Q: What is the target, and where does the antibody sit on it?

A: It is a head-to-tail stopper from Paenibacillus, and the site spans several strands and neighbouring loops. All structures and binding effects here are computed, with none measured in an assay.

Q: Here are the sequences, numbered sequentially along each chain rather than by an antibody scheme.

Target: MPMGISLRQQVTVYPPDSDDPNNPTPDSDPFKLRCRFQEGTEVVSDQHGREVVSSAQIFLDKFANVSAASEYEYVDETGAARRYTTVTTARKRWLNGKTILTVVYVK

Starting antibody Fv: VH: EVQLVQSGAEVKKPGSSVKVSCKASGYTFIDYPMHWVRQAPGQGLEWIGEIDPLEVIPNYNQKFKDRATLTVDKSTSTAYMELSSLRSEDTAVYYCARENVERGRVLGFDIWGQGTLVTVSS VL: DIQMTQSPSSVSASVGDRVTITCKASQGIYILLAWYQQKPGKSPKLLIYAGNNRASGVPSRFSDSGSGTDFTLTISSLQPEDFATYFCQQYRLLPFTFGGGTKVEIK

Here is the predicted structure of the unmutated complex.
């Protein structure tokens, strides 16, 4: 029986841009992450305790290093692209009881 | 040592099929997507498709979707590409290539097989 | 499909020369582009991915610049082992597509 989870989908990650005109950050370039993308409405709490509606969850490698201000682009199986903003992130244990993932709740 | 070793050259007639193997060693086979790319003589590179070896889920270039079949055998760490209804324009070197992924990041195709020449002639 | 147009198709150069190769995408790919080197009878070798990230063991004389649709690979001081064909590849959208190649030859 497979004990792992496949992160077979992809998202493009857009880190926040630097706004310093004298030292433009070289670390704002987009990159690709393998993921599992799951649409679904959830009510989650943000950093300030406010309830916010997320429309999707992005499951990532537990060591994926993403900024709380990152945006994401997901292209679905029909070729339709949609852009999402981060609501919150969490570390979660997957349904197999063993795998820890980084989960980004997005809207 | 991380490597991909492909099956040997093949000569085929138009209308037949070919199945190329790609045996992986030196790394955990199911952790890295496998891609197939071909190169006609004196030409550039053309992406055929990819396969997720853990769940055995392929994704094809639409140009090839009716003729290409990507599979894996996890027990032997081997990927396969089958191309049917061969034509003379399918004459090419066929490569398997591993997608490097570190901490989830896609980092290009870092390990390539040696290539398999498939010649289609009447 | 995203078309990748490389130029020039070939360039004659001497050891020590600065060589530039361009790659143009038919639509925006951000920085989701890779460069490969291929010597005759050999498999492609990854040089650069995602905005000037050199693959392991690739010398610092290889660099990439550009974003969006226009990209440049630069070899700052050509060495004897750099005579080869170079390909760009976009990996923003499926199907992944490659440029037609640029052959760097001895003058």
């Amino acid at each position: 029986m497979p004990m792992g989870i496949s992160l077979r989908q992809q998202v493009t990650v857009y880190p926040p841009d630097s706004d310093d005109p004298n030292n433009p950050t070289p670390d704002s370039d987009p990159f690709k992450l393998r993921c599992r993308f799951q649409e679904g409405t959830e009510v989650v709490s943000d950093q300030h305790g406010r309830e916010v509606v997320s429309s999707a969850q992005i499951f990532l490698d537990k060591f994926a290093n993403v900024s709380a201000a990152s945006e994401y682009e997901y292209v679905d199986e029909t070729g339709a692209a949609r852009r999402y903003t981060t609501v919150t992130t969490a570390r979660k244990r997957w349904l197999n009881g063993k795998t820890i993932l980084t989960v980004v709740y997005v809207k | 040592e991380v490597q991909l070793v492909q099956s040997g050259a093949e000569v085929k007639k138009p209308g037949s099929s070919v199945k190329v193997s790609c045996k992986a060693s030196g790394y955990t086979f199911i952790d890295y997507p496998m891609h197939w790319v071909r190169q006609a003589p004196g030409q550039g590179l053309e992406w055929i498709g990819e396969i997720d070896p853990l769940e055995v889920i392929p994704n094809y270039n639409q140009k090839f979707k009716d003729r290409a079949t990507l599979t894996v055998d996890k027990s032997t760490s081997t990927a396969y590409m089958e191309l049917s209804s061969l034509r003379s324009e399918d004459t090419a070197v066929y490569y398997c290539a591993r997608e490097n992924v570190e901490r989830g990041r896609v980092l290009g195709f870092d390990i390539w097989g040696q290539g398999t020449l498939v010649t289609v002639s009447s | 499909d995203i078309q990748m147009t490389q130029s020039p198709s070939s360039v004659s150069a001497s050891v020590g020369d600065r060589v530039t190769i361009t790659c143009k995408a038919s639509q925006g790919i951000y920085i989701l582009l890779a460069w490969y080197q291929q010597k005759p009878g050999k498999s492609p070798k990854l040089l650069i991915y995602a905005g000037n990230n050199r693959a392991s063991g690739v010398p610092s004389r290889f660099s990439d610049s550009g974003s969006g649709t226009d990209f440049t690979l630069t070899i700052s001081s050509l060495q004897p082992e750099d005579f080869a064909t170079y390909f760009c590849q976009q990996y923003r959208l499926l199907p992944f597509t490659f440029g037609g190649g640029t052959k760097v030859e001895i003058k």

How do they meet?

A: Target R34 forms salt bridges with heavy E50 and E99 and a backbone hydrogen bond with heavy G104. Target K32 meets heavy V106 and light L32, Y91 and R92, while heavy CDR2 covers target S6 and R8. This design is the reference until a mutant outranks it and takes over that role.

Q: What does heavy L54D/R103Y do?

A: It is predicted to impair binding. In the reference, heavy L54 rests against target S6, and heavy R103 against target F63. The mutant cannot be placed reliably, so its contacts cannot say which replacement is responsible. Neither is kept.

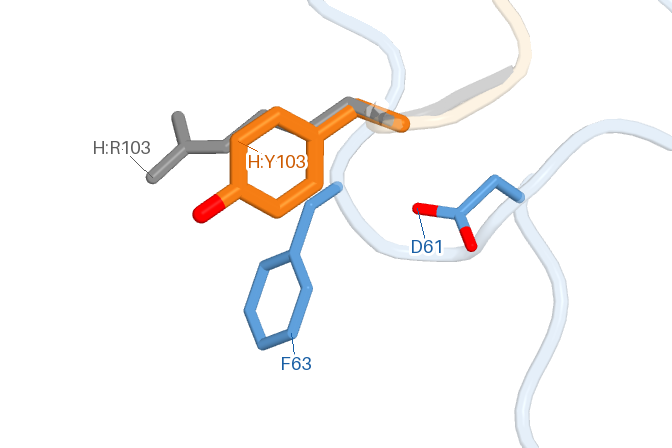
Heavy R103Y near target D61 and F63, with the old side chain gray, the new one orange and target residues blue. Only one of the repeated predictions is pictured each time, with dashes for its possible hydrogen bonds; the text follows the consensus of the predictions, so the two can differ.

Q: And heavy R103Y alone?

A: Predicted affinity is about the same, and the reference stays. Tyrosine lies against target F63 as arginine does, so this CDR3 position seems to accept either a ring or a long chain. That points to heavy L54D as the likelier cause of the previous loss.

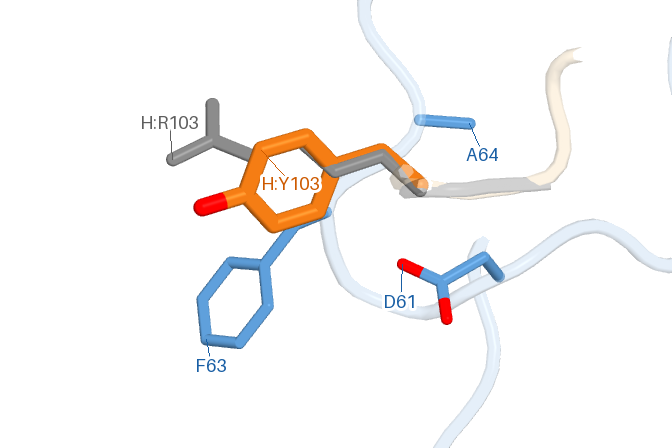
Heavy R103Y beside target D61, F63 and A64.

Q: What about heavy P33W/R105M?

A: The modelled interaction gets much weaker. Heavy P33, in CDR1, touches target R34 in the reference, and heavy R105 lies across target F31 and L33. No dependable arrangement emerges for the mutant. Tryptophan may crowd target R34, but its effect is not separated from methionine's.

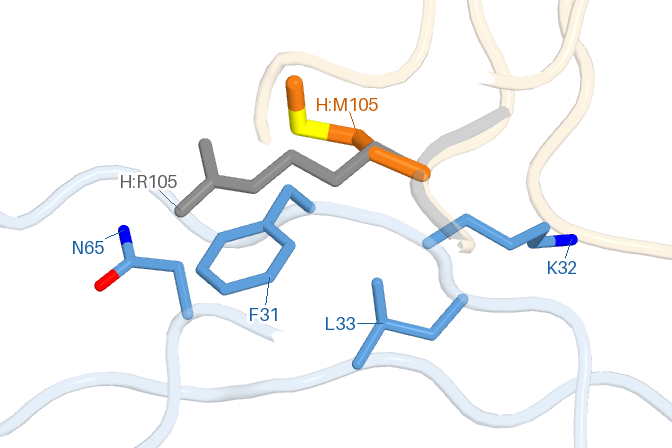
Heavy R105M with target F31, K32, L33 and N65.

Q: How does heavy I57Y with light I31Y fare?

A: It is expected to leave affinity essentially unchanged, and is not carried forward. The tyrosines keep the isoleucines' partners, target R8 for heavy 57 and target D29 for light 31. The larger rings apparently add little.

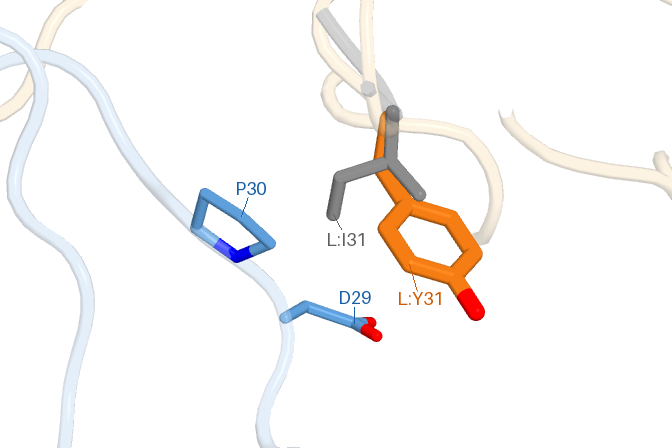
Light I31Y next to target D29 and P30.

Q: What happens with heavy D52T?

A: The modelled interaction holds steady, so the reference stands. Like aspartate, threonine hydrogen bonds to target S6 and leans on target R8. A small polar side chain seems sufficient at this CDR2 position, even without a negative charge.

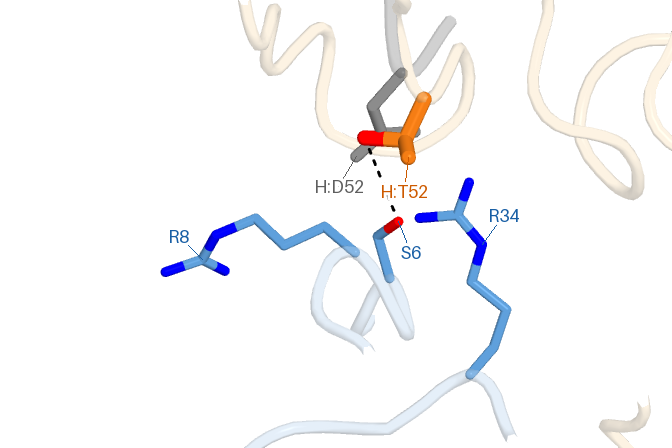
Heavy D52T among target S6, R8 and R34.

Q: And heavy R103K together with light F96Y?

A: Predicted affinity increases, and this mutant becomes the reference. Lysine preserves the contact with target F63. In light CDR3, F96 only grazes target Q10, whereas tyrosine, with its added hydroxyl, hydrogen bonds to it. That bond is a plausible source of the gain, though this pair alone cannot establish it.

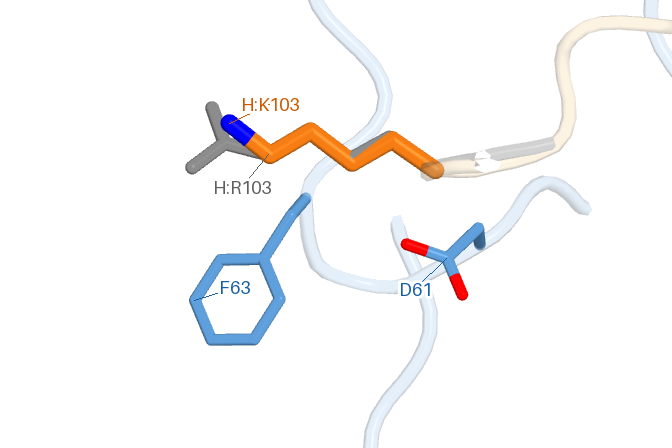
Heavy R103K alongside target D61 and F63.

Q: What comes of heavy H35D/G104M?

A: It is expected to reduce affinity sharply. Heavy H35 skims target R34, while aspartate has no stable partner on the target. Methionine keeps glycine's backbone bond to target R34 and presses against target I5, L7, R34 and D61. Heavy L54 gains target G4, but heavy K103 loses target F63. Added contact need not help: methionine may strain the loop, or aspartate may disturb the acidic residues around target R34.

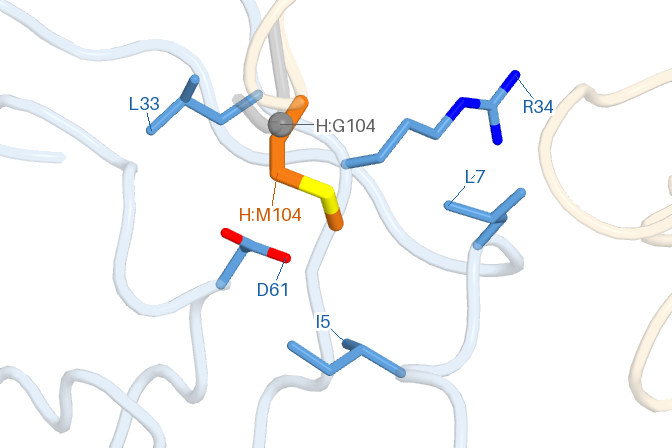
Heavy G104M amid target I5, L7, L33, R34 and D61.

Q: How about heavy V106S with light Y91Q?

A: This pair is predicted to impair binding severely. In the reference, heavy V106 and light Y91 both sit against target K32, and the valine also bonds to it backbone to backbone. The mutant's placement is uncertain. Smaller, polar side chains may cover the lysine's hydrocarbon stem poorly, though neither replacement can be singled out.

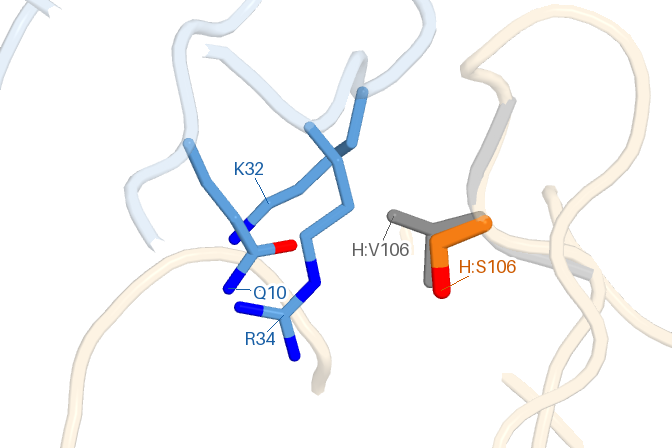
Heavy V106S near target Q10, K32 and R34.

Q: What does heavy V106I do?

A: The modelled interaction gets stronger, making this the new reference. Isoleucine retains valine's backbone bond and packing with target K32, and also reaches target Q10 and R34. Its extra carbon probably fills spare room between them. Elsewhere, heavy L54 picks up target G4, and the light Y91 backbone hydrogen bonds to target K32.

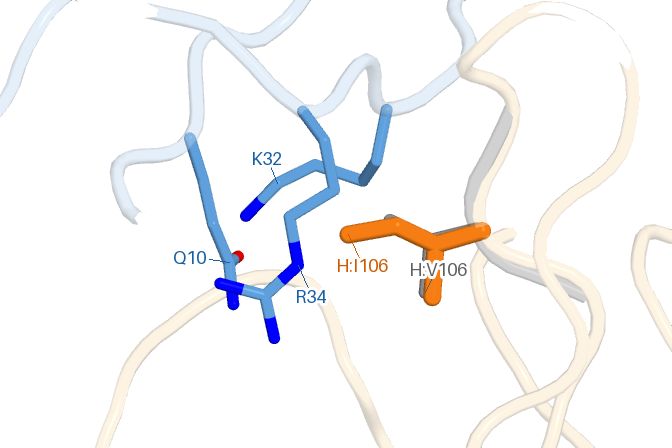
Heavy V106I with target Q10, K32 and R34.

Q: And heavy K103R, restoring the arginine?

A: Predicted affinity hardly moves, so lysine stays. Either residue contacts target F63. Heavy E55 gains a hydrogen bond to the backbone of target S6, while the contacts just gained by heavy L54 and light Y91 disappear. The tie suggests that light F96Y supplies the earlier improvement.

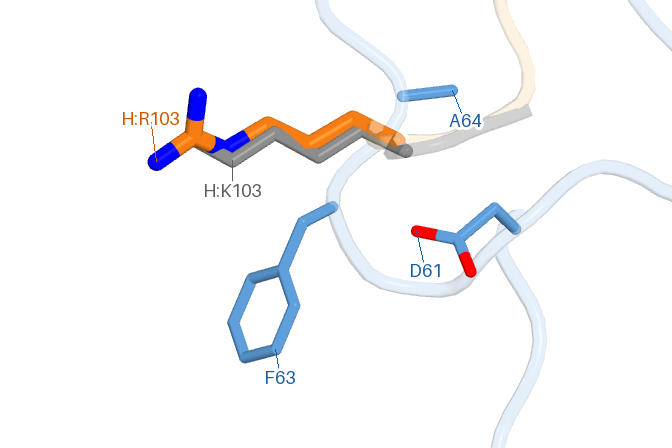
Heavy K103R beside target D61, F63 and A64.

Q: What is the effect of heavy R105I?

A: No real change in binding is predicted, and the reference remains. Isoleucine covers target F31 and L33 as arginine does, which suggests the positive charge is dispensable. Heavy L54 again loses target G4, and light Y91 its bond to target K32, at little apparent cost.

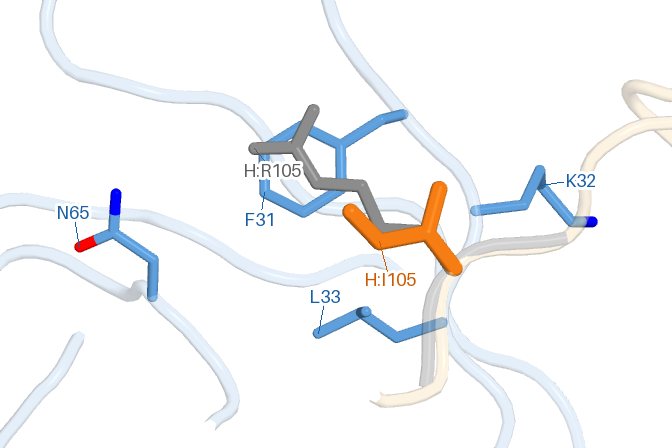
Heavy R105I by target F31, K32, L33 and N65.

Q: How does heavy L54K with light L32D compare?

A: Predicted affinity decreases steeply. Heavy L54 lies along target G4, I5 and S6, but lysine merely brushes I5. Light L32 contacts target F31 and K32; aspartate adds a salt bridge to K32 but gives up F31. Light Y30 also loses its hydrogen bond to target Y14, light I31 its contact with target D29, and light Y91 its bond to target K32. The new bridge seemingly cannot repay the losses across both chains.

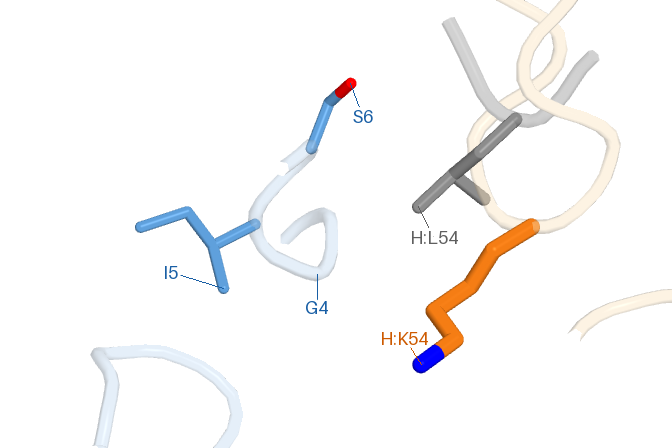
Heavy L54K next to target G4, I5 and S6.

Q: What about heavy V56G/R105E?

A: It is expected to enhance affinity, and both replacements enter the reference. The contacts do not explain why. Heavy 56 has no lasting contact with the target as valine or glycine, and glutamate at heavy 105 keeps target F31 while losing L33. Glycine might ease a turn in CDR2, or glutamate might suit the positive charge of target K32 and R34, but neither is tested alone.

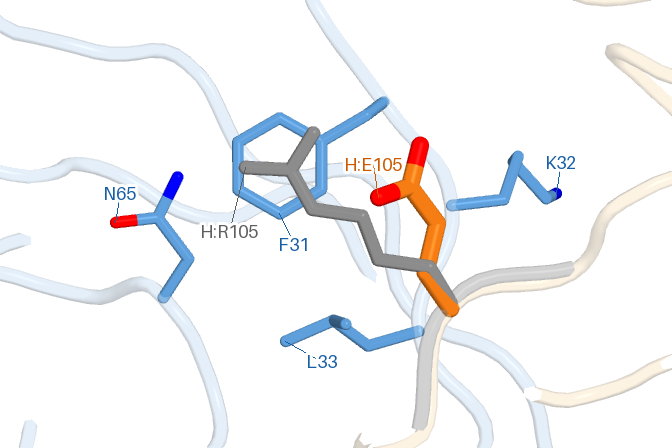
Heavy R105E near target F31, K32, L33 and N65.

Q: And heavy E50W?

A: The modelled interaction gets far weaker. Heavy E50 forms a salt bridge with target R34, and with tryptophan there is no trustworthy model of the complex. A bulky neutral ring cannot supply that charge pairing, and may also obstruct the arginine.

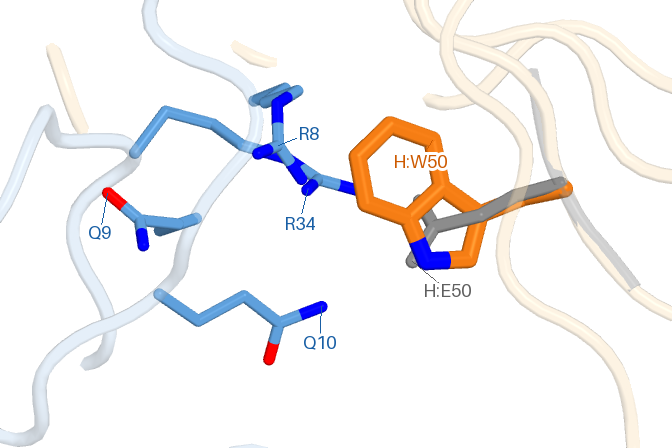
Heavy E50W, overlaid on the reference's pose, with target R8, Q9, Q10 and R34.

Q: What happens with heavy L54T plus light L94S?

A: The combination is predicted to impair binding, and is set aside. Threonine keeps leucine's contacts with target G4 and S6 but loses I5. Light L94 just reaches target Q10, whereas serine makes no consistent contact. Both remove nonpolar surface, so either could contribute.

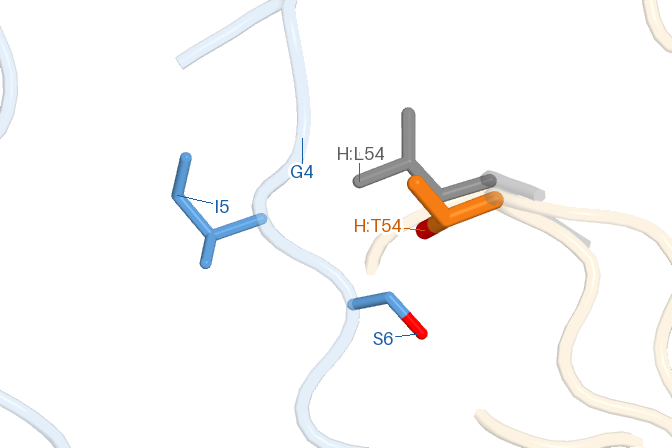
Heavy L54T alongside target G4, I5 and S6.

Q: Which design ranks highest overall?

A: The one carrying heavy V56G/R103K/R105E/V106I and light F96Y. Its predicted binding is far better than the starting design's, and its interface is modelled with confidence.

Its sequence: VH: EVQLVQSGAEVKKPGSSVKVSCKASGYTFIDYPMHWVRQAPGQGLEWIGEIDPLEGIPNYNQKFKDRATLTVDKSTSTAYMELSSLRSEDTAVYYCARENVEKGEILGFDIWGQGTLVTVSS VL: DIQMTQSPSSVSASVGDRVTITCKASQGIYILLAWYQQKPGKSPKLLIYAGNNRASGVPSRFSDSGSGTDFTLTISSLQPEDFATYFCQQYRLLPYTFGGGTKVEIK

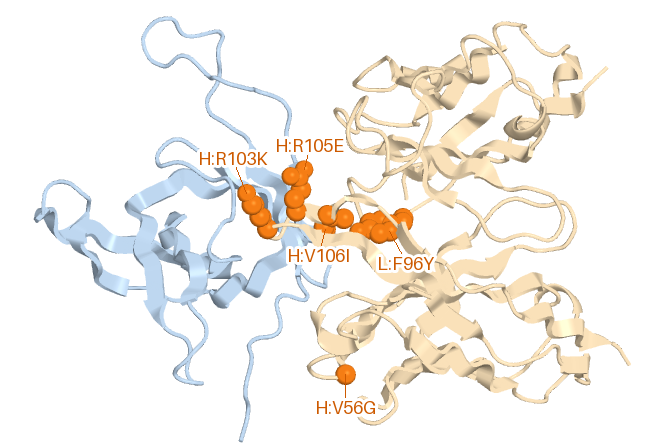
The whole final complex, with the target pale blue, the antibody pale orange and side chains that differ from the start as orange spheres.

Q: So what does this target want from a binder?

A: The predictions favor a close fit around target R34 and K32. For R34, that means acidic partners at heavy 50 and 99, although only heavy 50 is varied here, with compact heavy P33 and G104 alongside. For K32, it means nonpolar cover from light L32, light Y91 and heavy 106, where isoleucine outranks valine, plus backbone pairing with heavy CDR3.

Around that centre, they favor tyrosine at light 96 to hydrogen bond with target Q10, and probably leucine at heavy 54 against target G4, I5 and S6. Heavy G56 and E105 are favored as a pair. There is latitude at heavy 103, which takes arginine, lysine or tyrosine, at heavy 52, which takes aspartate or threonine, and at heavy 57 and light 31, which together tolerate tyrosine.

They argue against trading heavy E50 for a large neutral ring. Less certainly, because the evidence comes from paired replacements, they also disfavor bulk at heavy 33 or 104, charged or polar residues at heavy 54, and polar substitutes for the side chains covering target K32.